# An antibody Fv against an actinomycete S1 domain

The binder covers a surface made mostly of strands on the RNA binding S1 domain protein from Actinomycetes. Nonpolar side chains and a glycine lie there among arginines and aspartates. All structures and binding effects here are computed predictions, and however plausible, none is a measurement.

Target: MPHQDGAHSAWDLFVAGHEVGDVLIAPVTKAVPVGVFVRLSKTIEGLVHQDSLSGAPDVGDLLRVRIDEIDRTRRRVRLSAS

Starting Fv: VH: DVQLQESGPSLVKPSQTLSLTCSVTGDSVSSDIWSWIRKFPGNRLEYMGYVSNSGDTGYNPSLKSRISITRDTSKNQYYLDLNSVTTEDTATYYCANMSPRYWGQGTLVTVSA VL: DIVLTQSPATLSVTPGNSVSLSCRASQSIDTLLHWYQQKSHESPRLLIKAATTRLSGIPSRFSGSGSGTDFTLSINSVETEDFGMYFCQQLSDGTFTFGGGTKLEIK

Structure prediction before any mutation:
Amino acid sequence: MPHQDGAHSAWDLFVAGHEVGDVLIAPVTKAVPVGVFVRLSKTIEGLVHQDSLSGAPDVGDLLRVRIDEIDRTRRRVRLSAS
Amino acid sequence: DVQLQESGPSLVKPSQTLSLTCSVTGDSVSSDIWSWIRKFPGNRLEYMGYVSNSGDTGYNPSLKSRISITRDTSKNQYYLDLNSVTTEDTATYYCANMSPRYWGQGTLVTVSA
Amino acid sequence: DIVLTQSPATLSVTPGNSVSLSCRASQSIDTLLHWYQQKSHESPRLLIKAATTRLSGIPSRFSGSGSGTDFTLSINSVETEDFGMYFCQQLSDGTFTFGGGTKLEIK
């Protein structure tokens, strides 16, 4: 059998286990002018827009976030802090 | 501003449930993520789990469903229940927030017959 | 599970000298590592977040470095108040595990 790829990518596993409205605890990985990126799984990050932030979190801070959108075409997750 | 205080028994018998309370002042228990952490004899720290402001929990797999972390927003408290304890659960138990500026003083719980 | 290995287990130092404490992760955790100090009969205190960021109020003699799997806490010119336990903690995978600790003691 000439196949060595897994049946599921990290993205596929994330999407199978999550939906819009889910709440996660995630560490900040990068601050950018429009908000912060957080780690959702080993290779998946999402953006928390600054409009939902009550402070200025730094890299390494843990945030409680809610999934607002899962863009399956672009493989992006948009979040709000909650 | 924010203060955390653990309370509960200092001695628990094997096979019983260890139950602790963390009383939070200076912040609402519904506005942060709150944790239980323990330190064993020999100075090893173990992260036990958390409860979020919406009541979501996450637990250390090593505790294998023996653990429950709950909260009572009307009393501004959150709780640890650890079932079926053994002498290996003897430790100092800390409550703490997830932005870990605030820790309780710690309470020693001894599990002994 | 991500395992953090701290070395050495005990480090003896004369005040005024400098030391480095090691934390090694079993897989990459990027920079998602915190350093804590715990003195006898005290609760842990966060010194460094995200591998390199010193918290407000922490003396400048403490610094953190590293990324991926190898991390170092450096203390320049150790003072007597610095003796105690030092722990690393990873935040990469939701288990938030701690290293086994390094005891810093007077030589």

Binder residues carry H: or L: for the heavy or light chain, and target residues have no prefix. Numbering is sequential along each chain.

At the start, H:Met98, L:Leu91 and L:Phe96 gather around Leu62. H:Ile33 and H:Tyr50 rest against Ile25, and L:Leu32 against Pro27. L:Asp30 forms a salt bridge with Arg39, L:Lys49 pairs with Asp58 and Asp61, and CDR-H2 hydrogen-bonds to Arg64. Each trial is compared with the parent, meaning the best design so far.

## Trial 1: L:His34Gly + L:Phe96Leu

L:His34 in CDR-L1 touches Gly60, and L:Phe96 in CDR-L3 touches Leu62. Predicted consequence of replacing both: weakened binding. The variant has no reliable pose. Removing two rings probably leaves gaps, though their effects cannot be separated.

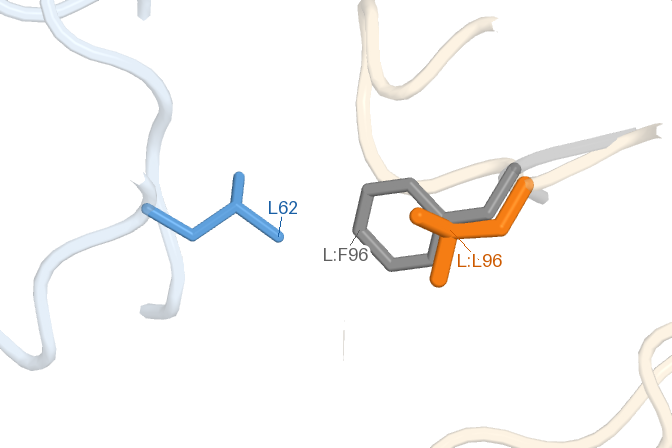
L:Phe96Leu beside Leu62, overlaid on the parent's pose, with the old side chain gray, the new one orange and target residues blue. These views use one predicted model apiece and draw its polar contacts as dashes; the discussion ignores those that don't recur across predictions.

## Trial 2: L:Leu32Thr

L:Leu32 in CDR-L1 lies against Pro27. The threonine variant is predicted to bind less tightly than the parent. Its placement is uncertain, but a shorter, more polar side chain may cover the proline ring poorly.

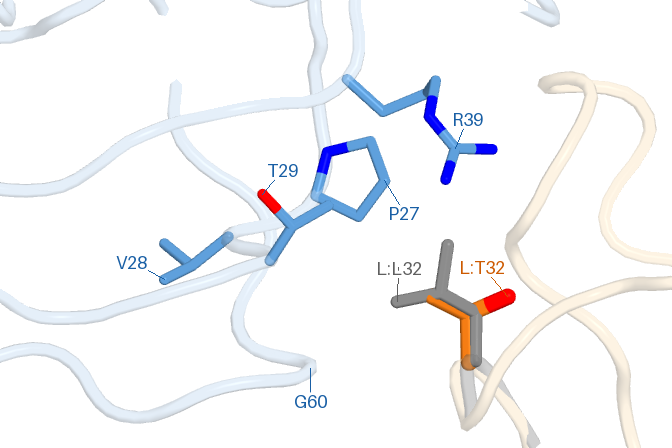
L:Leu32Thr on the parent's pose, near Pro27, Thr29 and Arg39.

## Trial 3: L:Leu91Tyr

L:Leu91 in CDR-L3 contacts Leu62. According to the prediction, the tyrosine variant binds worse than the parent. No dependable contacts emerge, and the ring may be too bulky for this spot.

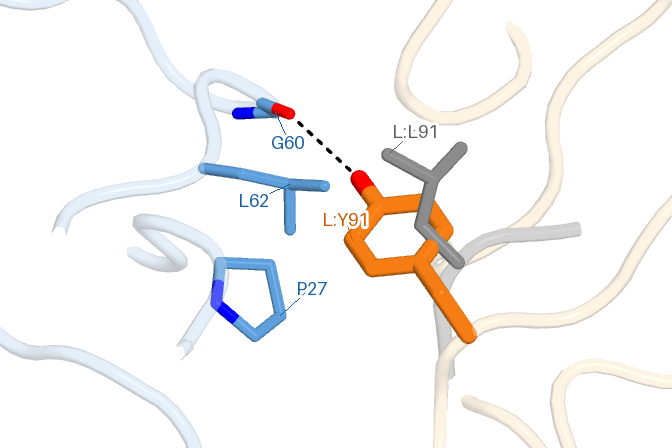
L:Leu91Tyr with Pro27, Gly60 and Leu62.

## Trial 4: L:Phe96Thr

Threonine replaces the ring that L:Phe96 sets against Leu62. With this substitution, computed affinity falls. The bound arrangement is unresolved, but threonine plausibly offers the leucine too little nonpolar surface.

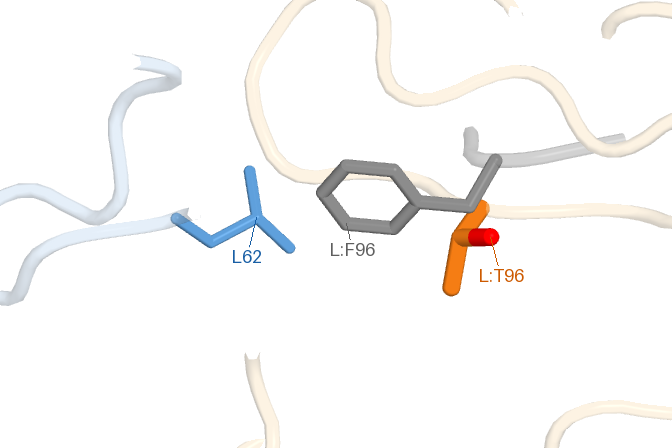
L:Phe96Thr beside Leu62.

## Trial 5: L:Leu32Gln + L:Leu91Asp

These leucines touch Pro27 and Leu62, respectively. The double substitution is a predicted loss for binding. The variant cannot be placed with confidence. An amide and a carboxylate are costly to strip of water against nonpolar partners, so either could be responsible.

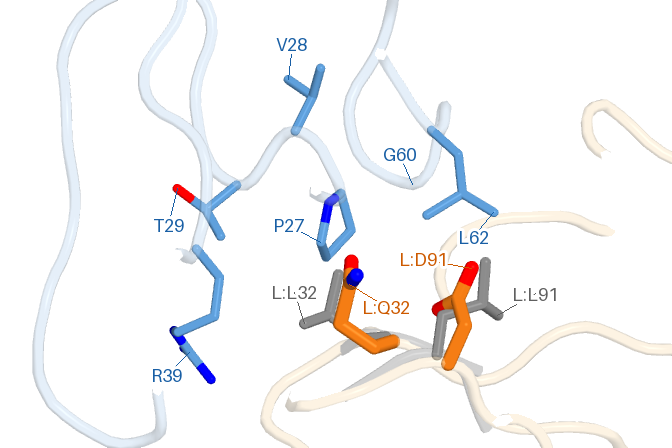
L:Leu32Gln + L:Leu91Asp on the parent's pose, near Pro27, Gly60 and Leu62.

## Trial 6: L:Asp30Phe + L:His34Arg

In CDR-L1, L:Asp30 pairs with Arg39 and L:His34 meets Gly60. Once both substitutions are introduced, the modelled interaction weakens. No trustworthy pose results. Phenylalanine cannot keep the salt bridge and arginine may crowd Gly60, but neither effect is isolated.

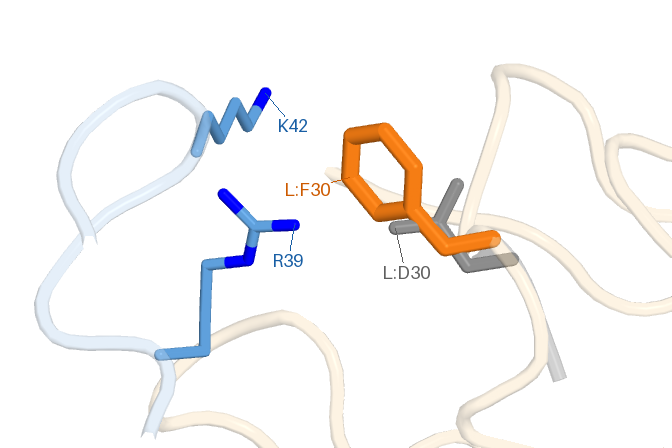
L:Asp30Phe with Arg39 and Lys42.

## Trial 7: L:Leu32Arg + L:Leu91Phe

The leucine on Pro27 becomes charged, and the one on Leu62 becomes aromatic. Expected consequence: weakened binding. The geometry is uncertain, though both replacements are larger and may not fit where leucine does.

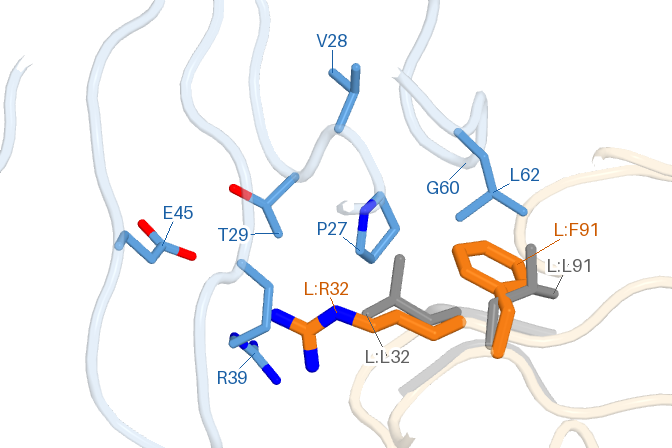
L:Leu32Arg + L:Leu91Phe on the parent's pose, near Pro27, Arg39 and Leu62.

## Trial 8: H:Tyr50Phe

H:Tyr50 in CDR-H2 leans on Ile25. The phenylalanine variant is computed to bind less tightly than the parent. Only a hydroxyl is removed, which suggests that it matters, but there is no firm pose to show why.

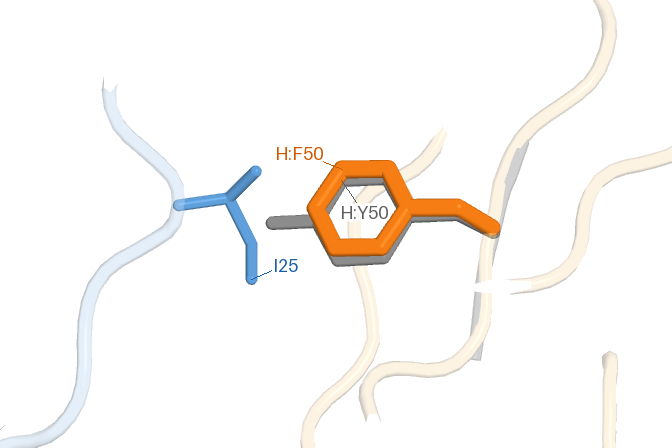
H:Tyr50Phe on the parent's pose, beside Ile25.

## Trial 9: L:Leu32Phe

An aromatic ring replaces the leucine touching Pro27. According to the prediction, this variant binds worse than the parent. Its contacts cannot be assigned. Since threonine also loses, the site seems to prefer leucine's size and shape over hydrophobicity alone.

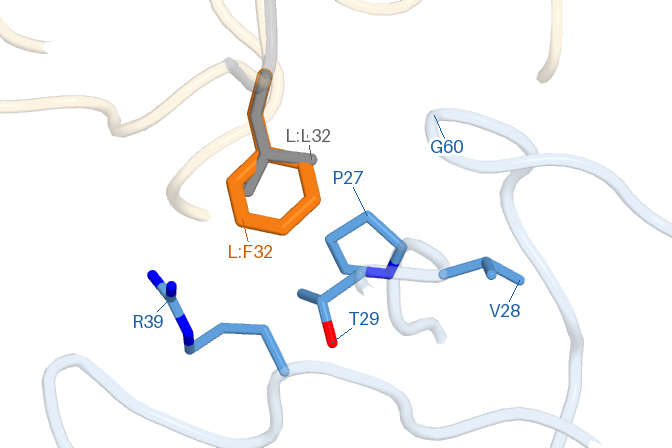
L:Leu32Phe on the parent's pose, near Pro27, Thr29 and Arg39.

## Trial 10: H:Ser99Asn

The parent is still the starting design, in which H:Ser99 of CDR-H3 makes no lasting target contact. With asparagine here, predicted affinity rises sharply, and the variant becomes the parent.

H:Asn99 lies against Asp61 and Leu62 and hydrogen-bonds to the Leu62 backbone. Elsewhere, L:Leu32 gains contact with Thr29, and L:Leu91 with Gly60. The longer side chain probably reaches a strand backbone that serine cannot, and this anchor may help seat the light chain too.

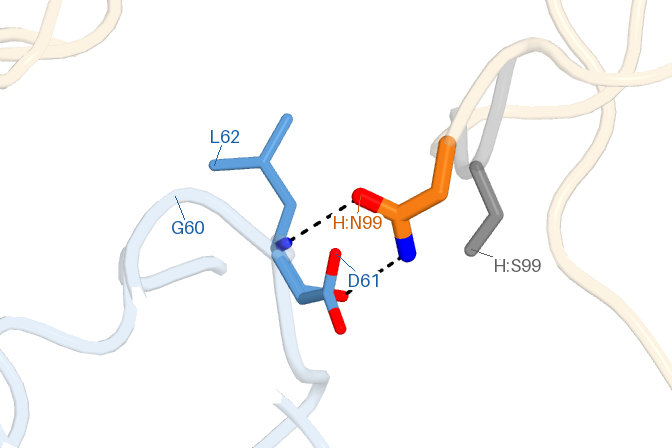
H:Ser99Asn with Gly60, Asp61 and Leu62.

## Trial 11: L:Phe96Tyr

A hydroxyl is added to the ring touching Leu62. L:Phe96Tyr is a predicted gain for binding and is carried forward. Tyrosine keeps the Leu62 contact, while L:Leu91 loses its own. Retaining the six-membered ring likely preserves packing, but the contacts do not explain the hydroxyl's benefit.

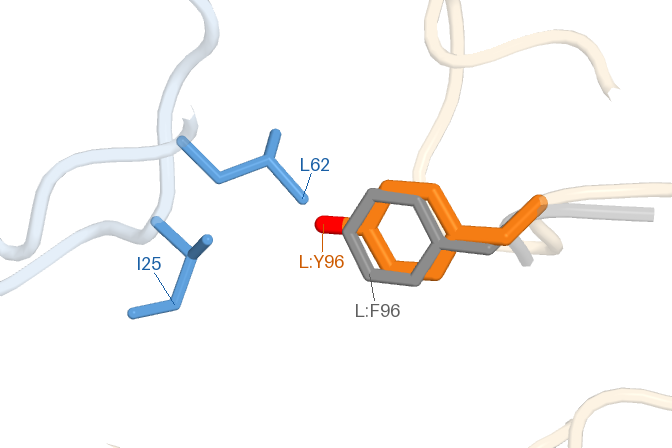
L:Phe96Tyr with Ile25 and Leu62.

## Trial 12: L:Tyr96His

The newly adopted L:Tyr96 rests on Leu62. Once histidine is introduced, the computed interaction weakens greatly, so tyrosine stays. L:His96 only grazes Leu62. Together with the threonine result, this suggests that the position needs a large, mostly nonpolar ring to reach its partner.

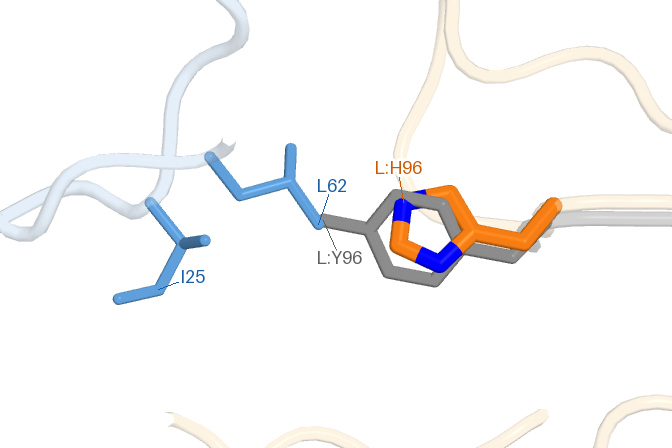
L:Tyr96His with Ile25 and Leu62.

## Trial 13: L:Leu91Arg

In this parent, L:Leu91 sits against Gly60. Predicted consequence of arginine: greatly weakened binding. No convincing pose is found. Packing against glycine means approaching the backbone closely, which probably leaves little room or water for a long, charged side chain.

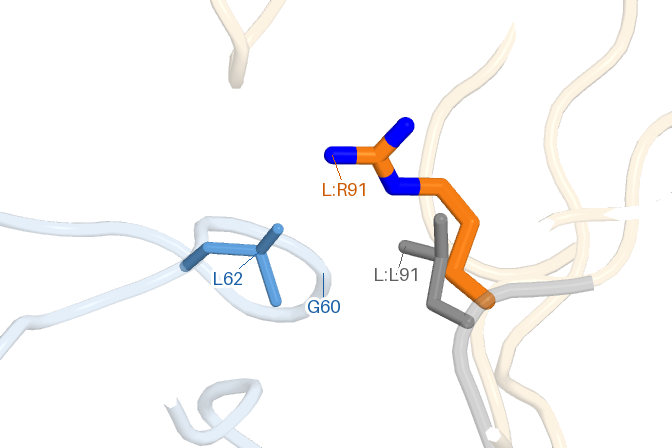
L:Leu91Arg with Gly60 and Leu62.

## Trial 14: H:Tyr50Phe

This substitution recurs, now alongside H:Asn99 and L:Tyr96, with H:Tyr50 still touching Ile25. The variant is predicted to bind far less tightly than the parent. Phenylalanine keeps the Ile25 contact, while L:Leu91 shifts from Gly60 to Leu62. The hydroxyl may help set the shape of the binding site, although no target contact directly accounts for its value.

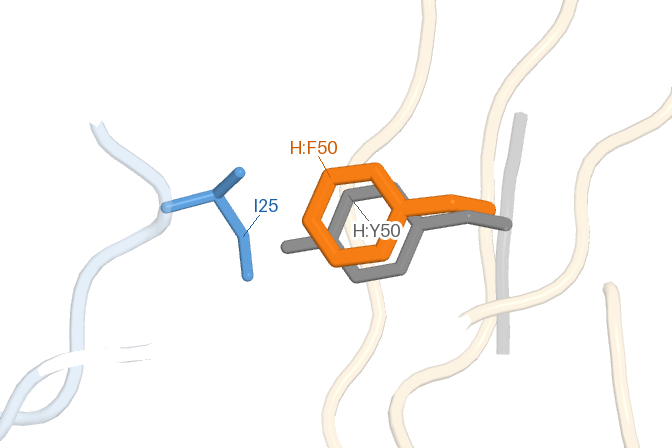
H:Tyr50Phe beside Ile25.

## Trial 15: L:Lys49Asn + L:Leu91Phe

The framework residue L:Lys49 touches Asp58 and forms a salt bridge with Asp61, while L:Leu91 meets Gly60. The pair of substitutions is a large predicted loss for binding. The variant's placement is unreliable. Losing the positive charge beside two aspartates could hurt, as could a bulky ring at L:91, and their shares are unknown.

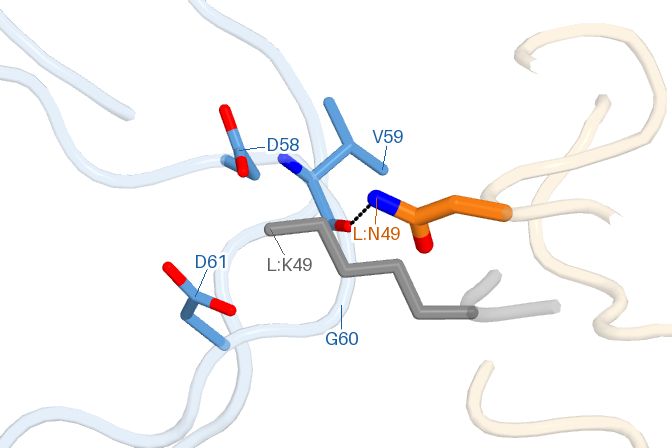
L:Lys49Asn with Asp58, Val59, Gly60 and Asp61.

## Trial 16: L:Leu91Ile + L:Ser92Glu

In CDR-L3, L:Leu91 touches Gly60 and L:Ser92 hydrogen-bonds to Arg39. With both modified, computed affinity rises, and the variant becomes the parent.

L:Ile91 keeps Gly60 and adds Pro27, and L:Glu92 forms a salt bridge with Arg39. Isoleucine rearranges leucine's nonpolar bulk without enlarging it, while glutamate complements the arginine's charge. Either or both may produce the gain.

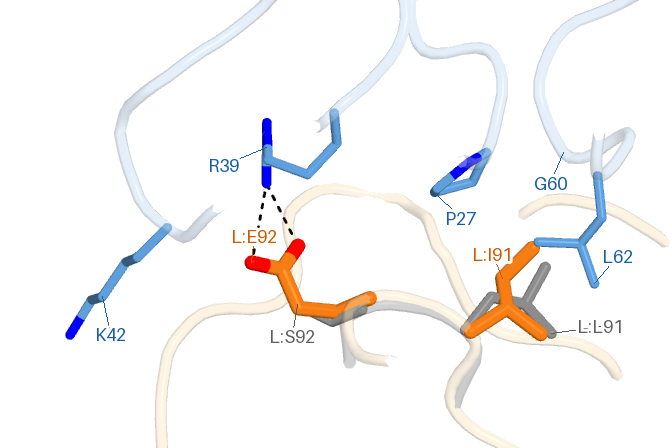
L:Leu91Ile + L:Ser92Glu with Pro27, Arg39 and Gly60.

## Trial 17: L:Thr31Ile

L:Thr31 in CDR-L1 only brushes Val59. According to the prediction, the isoleucine variant binds about as well as the parent, which is retained. Isoleucine's contact with Val59 is equally marginal, so its extra nonpolar surface probably goes unused.

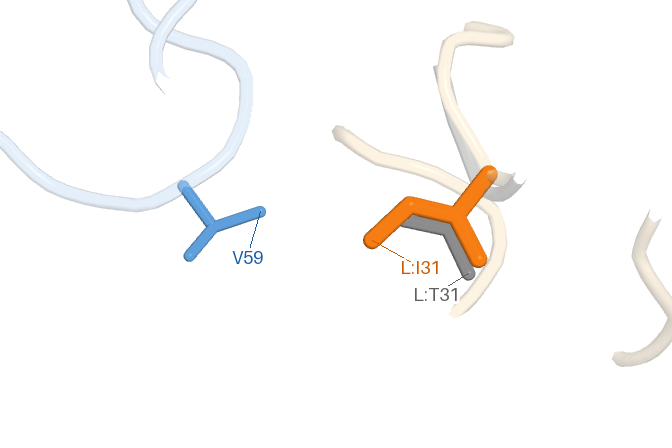
L:Thr31Ile beside Val59.

## The resulting design

The best design comes from trial 16 and carries H:Ser99Asn + L:Leu91Ile + L:Ser92Glu + L:Phe96Tyr. It is predicted to bind far better than the start, and its interface is modelled with confidence.

Final Fv: VH: DVQLQESGPSLVKPSQTLSLTCSVTGDSVSSDIWSWIRKFPGNRLEYMGYVSNSGDTGYNPSLKSRISITRDTSKNQYYLDLNSVTTEDTATYYCANMNPRYWGQGTLVTVSA VL: DIVLTQSPATLSVTPGNSVSLSCRASQSIDTLLHWYQQKSHESPRLLIKAATTRLSGIPSRFSGSGSGTDFTLSINSVETEDFGMYFCQQIEDGTYTFGGGTKLEIK

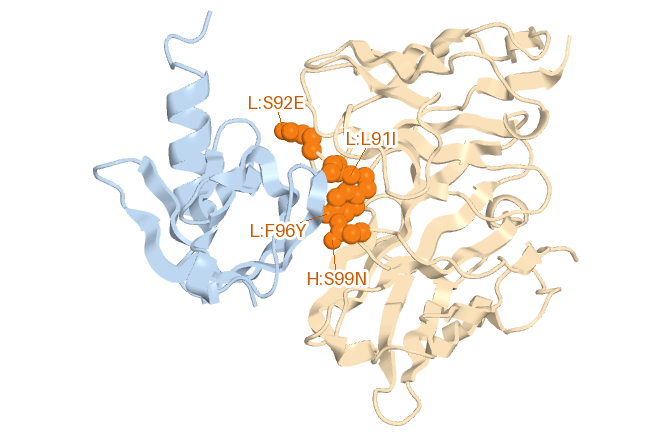
The whole final complex, with the target pale blue, the binder pale orange and side chains that differ from the start as orange spheres.

## What this target wants from a binder

The predictions favor engaging Leu62 through both polar and nonpolar contacts. Asparagine at H:99, the one large single gain, supplies a hydrogen bond to its backbone, while H:Met98 and a large ring at L:96 provide packing. At L:96, tyrosine does better than phenylalanine, and histidine and threonine are disfavored.

Over Pro27 and Gly60, they favor medium aliphatic side chains: leucine at L:32, and leucine or isoleucine at L:91, the latter tested only alongside L:Glu92. Beside Ile25, H:50 does better with tyrosine than phenylalanine in both backgrounds tried.

The favored design also matches the target's charges. L:Asp30 and L:Glu92 pair with Arg39, and L:Lys49 with Asp61. H:Asp56 pairs with Arg64, supported by hydrogen bonds from H:Ser52 and H:Ser54. None of these pairings is tested alone, nor is the contact of L:His34 with Gly60.

The predictions argue against aromatic or charged side chains at L:32 and L:91, although some of that evidence comes from paired substitutions. They also argue against shrinking L:32 or L:96, and against removing the hydroxyl of H:Tyr50.